# Mutating an antibody against CyaY

The target is the iron-sulfur cluster assembly protein CyaY from Azotobacter vinelandii.

Target sequence: MSLTEARFHELIDDLQQNVEDVFEDSDLDVDLENSAGVLSVRFENGSQLILSRQEPLRQLWLAARSGGFHFDYDEAGGRWICDASGDSLGELLARVTLEQIGEELEFPEL

Starting antibody Fv, numbered sequentially along each chain: VH: QVTLVESGGGVVQPGRSLRLSCAFSGFSLSTEGVGVGWIRQAPGKGLEWVAHIYWEDDKYYNPALKSRFTISRDNSKNTLYLQMNSLRAEDTAVYFCARIYWGNDFLFDYWGQGTTVTVSS VL: DIQMTQSPSFLSASVGDRVSITCKASQDIKRYVAWYQQKPGKAPKLLIYYASYLQSGVPDRFSGSGSGTDFTLTISSLQPEDFATYYCQQYYSYPWTFGQGTKLEIK

Modelled complex:
């Protein structure tokens, strides 16, 4: 069954908070901005991650140096799954962070 | 208010080189989630992706053209370039410059009017 | 490379008609298709991205649908300014490729 609008936004709010917490708990000097439901993570080297919500399809979108990634929420697994690759959001965030700034971070089940 | 204006097209002989320019305004390549690229259209034909460059200088090329074409930029002049070497008759086309934006899934949302390249002897 | 095949290549219709243009990918591209409109002597204009998202400023008589390999652009009530050539584009994998185009003409 598809997510309700309220459930979708609750899930996105939770994942954005988890992502903010990972970066805030790290030793990294990052600029975090959450505005109008869009989370921006700006790294010291000038590169960026953008996490936005796409309500009509109930998706999370990640814009990274390597491109755009689209995630559906898997209710059974409790995490966001990339429609193209099958990677979880946590796996993809770890990968793109390593690619962009050379740092290995762990993300919770996202 | 986003605009892109191509220049540098013309008639050239096969084997010669040509550099196209695209001057743009209403955005900057220093803005996150933005890119610019080149698309071409041969006379009476469809569209062909040539290359694009993202904000962080990441470059992607059509493999058929990568050996001869180089995309570059000058952020201080808000200008995108396409260096075309060893030109062939099949490179004859209108070359469009277009903006890429994260908000519409990194697709070409604003286009210039194009500059015409004709390669003939 | 992923080949995009549009159908029909040519379509004649009257103002007020509902028209549909299809695009078939040579492999599963999920929802990674965009639609562009191009009028003679002009640059293309983005209409639809990610199969069904309407680009800002595009009239809501345009819609997109499909997933996997089969995609459709629909114009619900054709207007005089809609006579143009329409292109689909896949962006699932590099190189990005376009369909050959569908020319929509006034009947």
């Amino acid at each position: 069954m598809s997510l309700t609008e309220a459930r979708f936004h609750e899930l996105i709010d939770d994942l954005q908070q988890n992502v903010e917490d990972v970066f805030e708990d790290s030793d990294l000097d990052v600029d975090l901005e959450n505005s109008a439901g869009v989370l921006s993570v700006r790294f010291e080297n000038g590169s960026q991650l953008i996490l936005s919500r796409q309500e009509p399809l109930r998706q999370l979108w990640l814009a990274a140096r390597s491109g755009g990634f689209h995630f559906d929420y898997d209710e059974a697994g409790g995490r966001w799954i990339c429609d193209a690759s099958g990677d979880s959001l946590g796996e993809l965030l770890a990968r793109v962070t390593l690619e962009q700034i050379g740092e290995e971070l762990e993300f919770p089940e996202l | 208010q986003v605009t892109l204006v191509e220049s540098g097209g013309g008639v050239v002989q096969p084997g010669r080189s040509l550099r196209l320019s695209c001057a743009f305004s209403g955005f900057s390549l220093s803005t996150e989630g933005v890119g610019v690229g080149w698309i071409r259209q041969a006379p009476g034909k469809g569209l062909e992706w040539v290359a694009h460059i993202y904000w962080e200088d990441d470059k992607y090329y059509n493999p058929a053209l990568k050996s001869r074409f180089t995309i570059s930029r000058d952020n201080s002049k808000n200008t995108l370039y396409l260096q075309m070497n060893s030109l062939r008759a099949e490179d004859t086309a209108v070359y469009f410059c277009a903006r890429i934006y994260w908000g519409n899934d990194f697709l070409f949302d604003y286009w210039g009017q194009g500059t015409t390249v004709t390669v003939s002897s | 490379d992923i080949q995009m095949t549009q159908s029909p290549s040519f379509l004649s219709a009257s103002v007020g008609d509902r028209v549909s243009i299809t695009c078939k990918a040579s492999q599963d591209i999920k929802r990674y298709v965009a639609w562009y409109q191009q009028k003679p002597g002009k640059a293309p204009k983005l209409l639809i991205y990610y199969a069904s998202y309407l680009q800002s400023g595009v009239p809501d008589r345009f819609s997109g649908s499909g997933s996997g390999t089969d995609f459709t652009l629909t114009i619900s009530s054709l207007q005089p300014e809609d006579f143009a050539t329409y292109y689909c584009q896949q962006y699932y994998s590099y190189p990005w490729t376009f369909g050959q185009g569908t020319k929509l003409e006034i009947k």

The structures, and every verdict on whether binding rises, falls or holds, come from computation rather than measurement.

## Round 1

What do VH E56N and VL Y32R do to the starting design?

Result: Computed binding goes down sharply. Originally, VH E56 forms a salt bridge with target R65, and VL Y32 hydrogen-bonds to target H70 and D83. The mutations remove a complementary charge and an aromatic ring. The mutant cannot be placed reliably on CyaY, and either loss could be responsible.

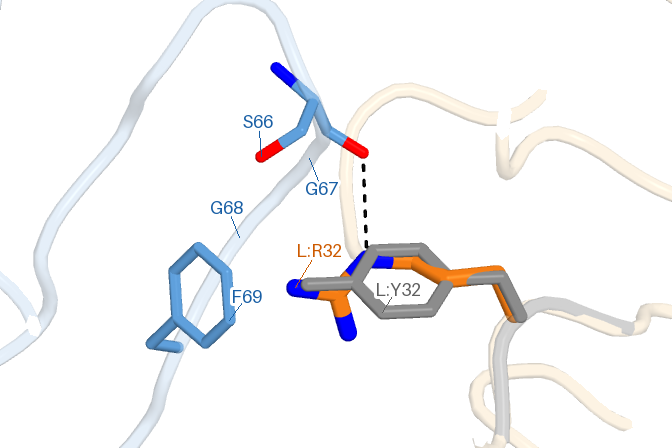
VL Y32R near target S66, G67, G68 and F69, with the old binder overlaid on the new pose (old side chain gray, new orange, target blue). Each close-up shows one of several predicted models, with close polar atoms joined by dashes; the text counts only contacts that most of the models share.

## Round 2

How does the starting design respond to VH W55L, Y60S and W102Y?

Result: Computed binding holds steady, and the mutations are dropped. Tyrosine at VH 102 rests on target I50 and A63 as tryptophan does, suggesting that either ring can cover this hydrophobic patch. VH 55 only grazes CyaY before and after, and VH 60 loses a faint touch on target S66.

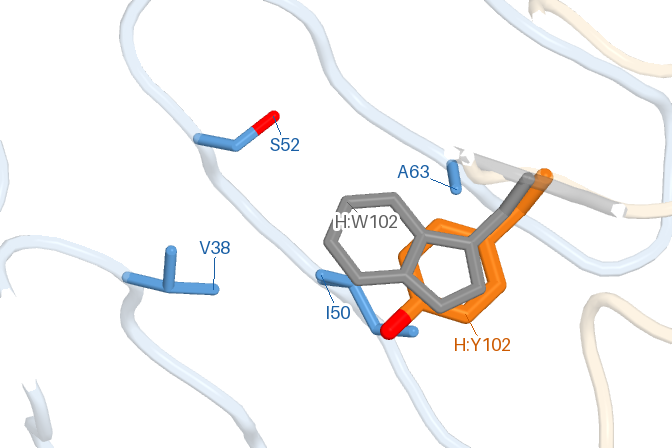
VH W102Y beside target V38, I50, S52 and A63.

## Round 3

What about VH E32S, V34M and G103S?

Result: There is little change in computed binding, so the starting design stays. VH 32 gives up a salt bridge with target R42 and gains a hydrogen bond to target Q48, possibly an even trade. VH 34 and 103 make no lasting contact in either form.

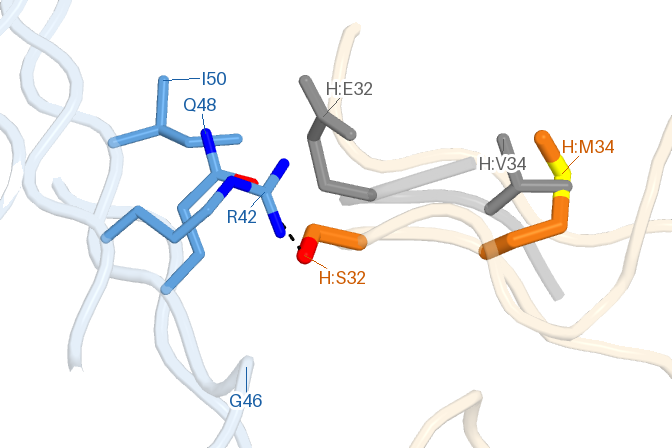
VH E32S and V34M with target R42, G46, Q48 and I50.

## Round 4

What if VH E32S comes with VH G33A and VL Y94T?

Result: Computed binding goes up by a wide margin, making this the current lead. VH S32 leaves target R42, settles against target S47 and R65, and hydrogen-bonds to the backbone of target Q48. The added methyl of VH A33 brushes target Q48 and I50, while VL 94 has no stable contact either way. Since E32S brings no gain in round 3, its companions probably matter, though their shares cannot be separated.

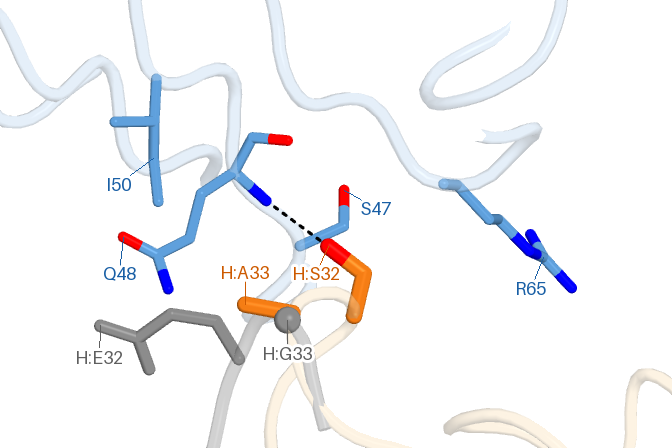
VH E32S and G33A near target S47, Q48, I50 and R65, with the old binder overlaid on the new pose.

## Round 5

How does the current lead take VH D57G, Y101T and G103Q?

Result: Computed binding stays level, and the current lead stands. None of these positions holds on to CyaY, before or after. Neighboring contacts reshuffle: VH E56 picks up target S47 and R65, while VH S32 loses R65 and its backbone hydrogen bond.

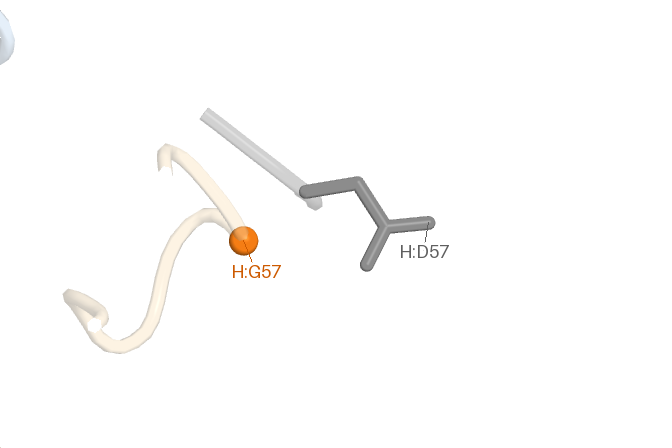
VH D57G, with no target residue near enough to draw.

## Round 6

What happens with VH E56D, VH G103S and the reversion VL T94Y?

Result: The trio sends computed binding far down and is discarded. VH D56 gains a salt bridge with target R65 where E56 has no steady contact, but VH S32 loses its contact with that arginine. VH 103 and VL 94 remain out of steady contact. These shifts do not explain so large a drop, and a new salt bridge evidently guarantees nothing.

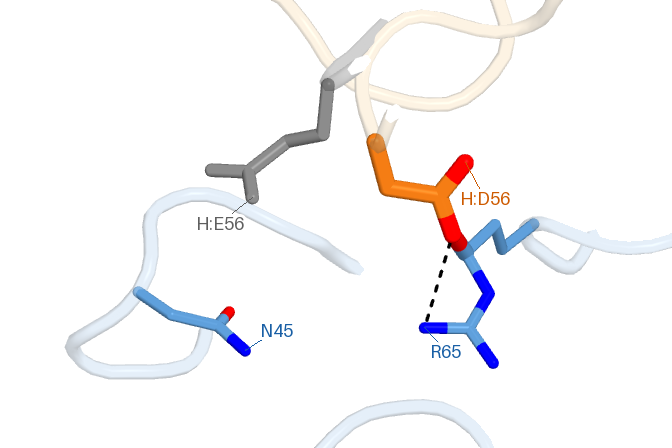
VH E56D beside target N45 and R65.

## Round 7

Where do VH A33V, Y101T and G103S take the design?

Result: Computed binding is essentially unchanged, and nothing is carried forward. Valine turns the glancing contact of VH 33 with target I50 into real packing, while VH S32 again loses target R65. VH 101 and 103 still do not engage CyaY.

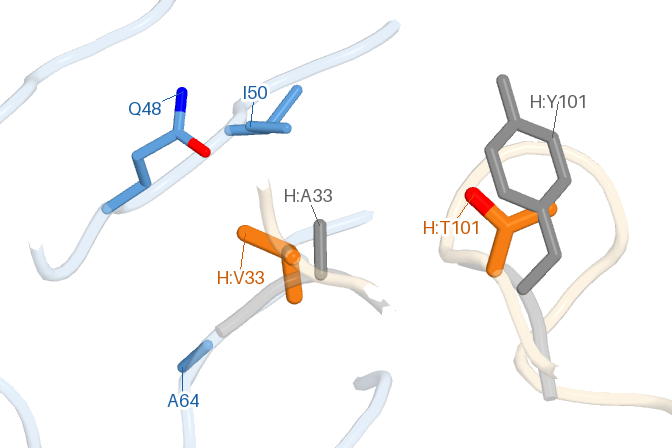
VH A33V and Y101T with target Q48, I50 and A64.

## Round 8

And VH A33V together with VH W55Y and VL Y53F?

Result: Computed binding goes up, and all three mutations enter the current lead. VH V33 sits against target I50, a natural pairing of branched hydrophobic side chains. VH 55 trades the broad packing of tryptophan for a hydrogen bond to the backbone of target N45, and VH E56 regains target R65. VL F53 keeps target Q54, L57 and W61 but loses P56. The valine is a plausible contributor, although round 7 suggests that any benefit depends on context.

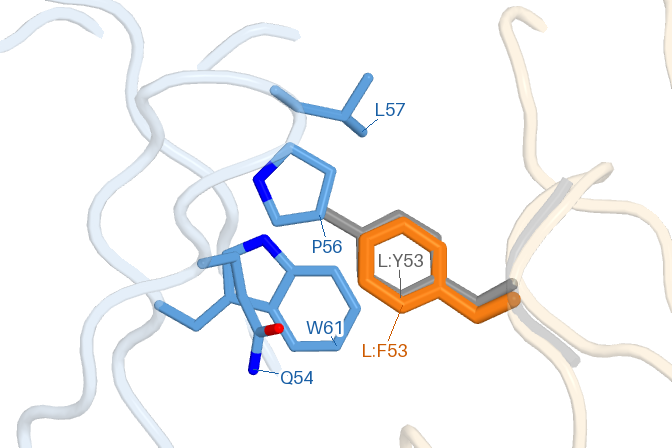
VL Y53F against target Q54, P56, L57 and W61.

## Round 9

What does VH F106H do on its own?

Result: Computed binding goes down, so phenylalanine stays. VH F106 lies across target A63, G67 and G68. Histidine keeps the first two contacts and hydrogen-bonds to the G68 backbone, while VH E56 loses target R65. A surface of alanine and glycines probably suits a flat, nonpolar ring better than a smaller, polar one that is costlier to pull out of water.

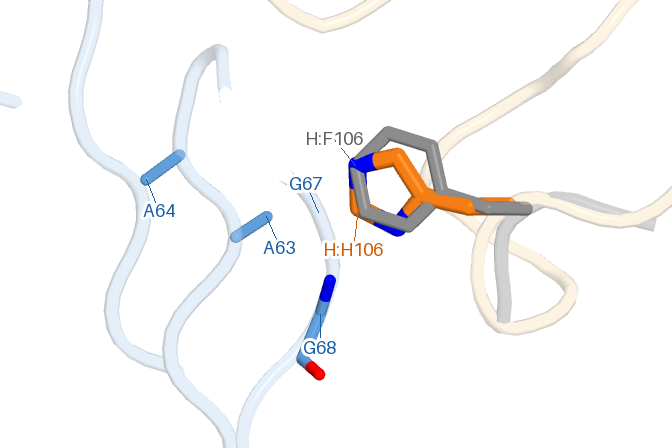
VH F106H beside target A63, A64, G67 and G68.

## Round 10

What comes of restoring a hydroxyl with VL F53Y?

Result: Computed binding hardly moves, and the current lead keeps VL F53. Tyrosine adds contact with target P56 and a hydrogen bond to the backbone of target Q54, while VH Y55 loses its bond to target N45. Both rings cover target L57 and W61, which seems to matter more than the hydroxyl.

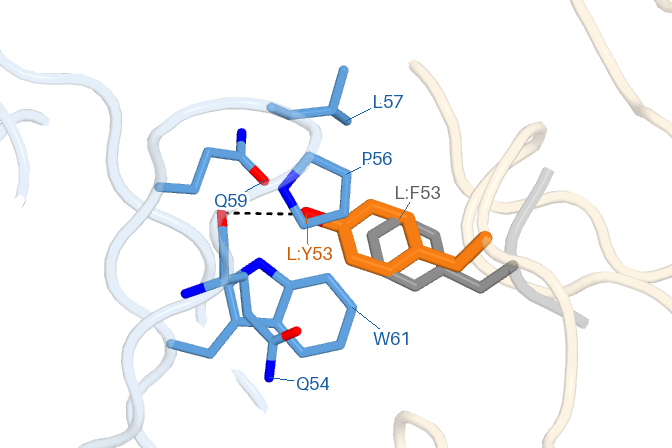
VL F53Y with target Q54, P56, L57, Q59 and W61.

## Round 11

What if VL F53Y is paired with VH G103Q?

Result: Computed binding goes up slightly, and the pair joins the current lead. VL Y53 again reaches target P56, but VH Q103, like the glycine before it, has no stable partner on CyaY. Both mutations also appear in neutral rounds, and the contacts offer no clear reason for this small gain.

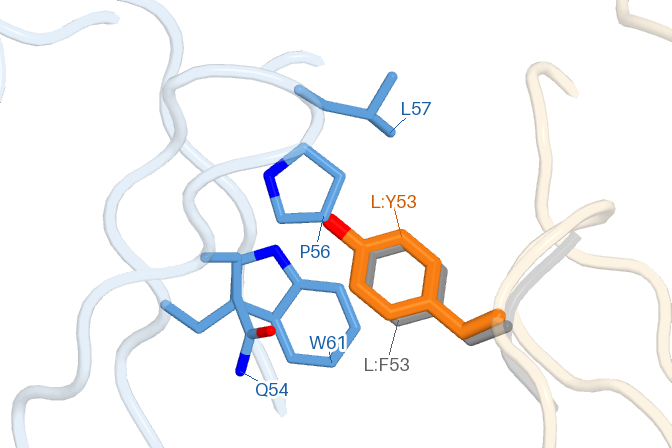
VL F53Y against target Q54, P56, L57 and W61.

## Round 12

How do VH V33A, Y55W and Q103S play out?

Result: Computed binding goes down steeply, and the current lead is retained. VH V33 nestles against target I50 and A63, whereas alanine only skims target Q48 and I50. VH 55 is marginal with either ring, and VH 103 makes no steady contact. Lost hydrophobic packing is the most visible candidate, but the three mutations are not tested apart here.

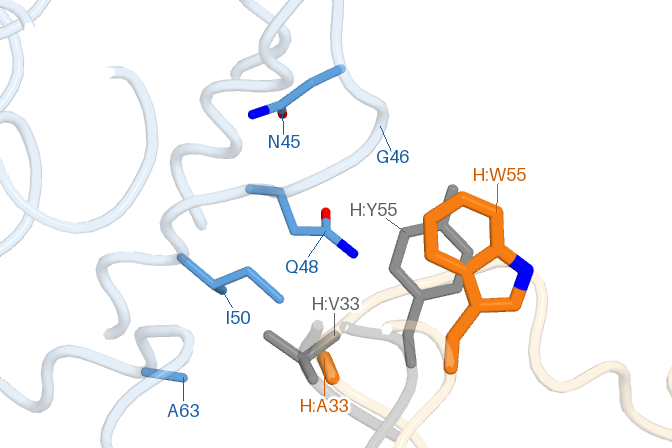
VH V33A and Y55W with target N45, G46, Q48, I50 and A63.

## Round 13

What about VH Y55W alongside VH H52L and Y101T?

Result: This set leaves computed binding about where it is and is not kept. VH 55 goes from grazing target N45 and G46 to leaning on target S47 and R65. VH Y54 also meets that arginine as VH E56 lets go, while VH 52 and 101 stay disengaged. Tryptophan is tolerated here, which points toward VH 33 or 103 as the source of the drop in round 12.

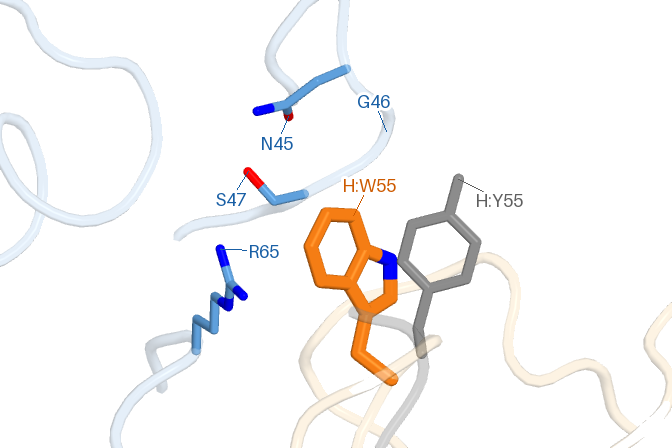
VH Y55W near target N45, G46, S47 and R65.

## Round 14

What is the effect of VH Y101T with VL Y53F?

Result: Computed binding holds steady, so the current lead remains. VL F53 loses target P56 but still covers target Q54, L57 and W61. VH 101 has no lasting contact as either residue.

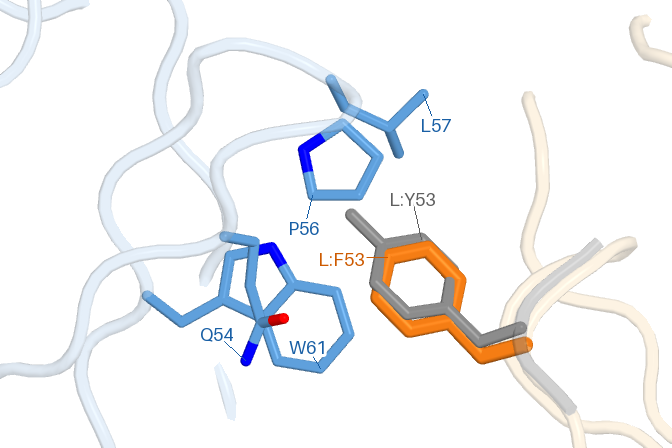
VL Y53F beside target Q54, P56, L57 and W61.

## What CyaY wants from a binder

The best design comes from round 11, with computed binding far above the start and a confidently predicted interface. It carries VH E32S, G33V, W55Y and G103Q, plus VL Y94T.

Final sequence: VH: QVTLVESGGGVVQPGRSLRLSCAFSGFSLSTSVVGVGWIRQAPGKGLEWVAHIYYEDDKYYNPALKSRFTISRDNSKNTLYLQMNSLRAEDTAVYFCARIYWQNDFLFDYWGQGTTVTVSS VL: DIQMTQSPSFLSASVGDRVSITCKASQDIKRYVAWYQQKPGKAPKLLIYYASYLQSGVPDRFSGSGSGTDFTLTISSLQPEDFATYYCQQYYSTPWTFGQGTKLEIK

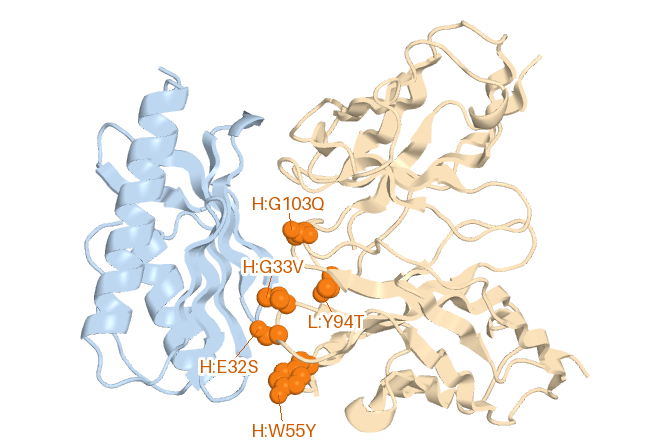
The final complex, with CyaY pale blue, the antibody pale orange and side chains that differ from the start as orange spheres.

The predictions favor hydrophobic cover for CyaY's strands. VH V33 and W102 share target I50 and A63, and VH F106 spans target A63, G67 and G68. VL Y49, Y50 and Y53 gather around target W61. Tyrosine appears acceptable at VH 102, as does phenylalanine at VL 53.

Polar contacts surround this core. VH D105 and VL Y32 hydrogen-bond to target H70, and VL Y32 and Y50 to target D83. The small hydroxyl residues VH T31 and S32 engage target Q48, while the acidic VH E56 and D58 meet target R65. Several of these positions are never varied, so their importance rests on the modelled structure alone.

The clearest thing to avoid is histidine at VH 106. The predictions also caution against shrinking VH V33, replacing VH E56, putting arginine at VL 32 or restoring tyrosine at VL 94, though each is seen only alongside other mutations. Overall, they favor preserving snug nonpolar packing over adding one more hydrogen bond or salt bridge.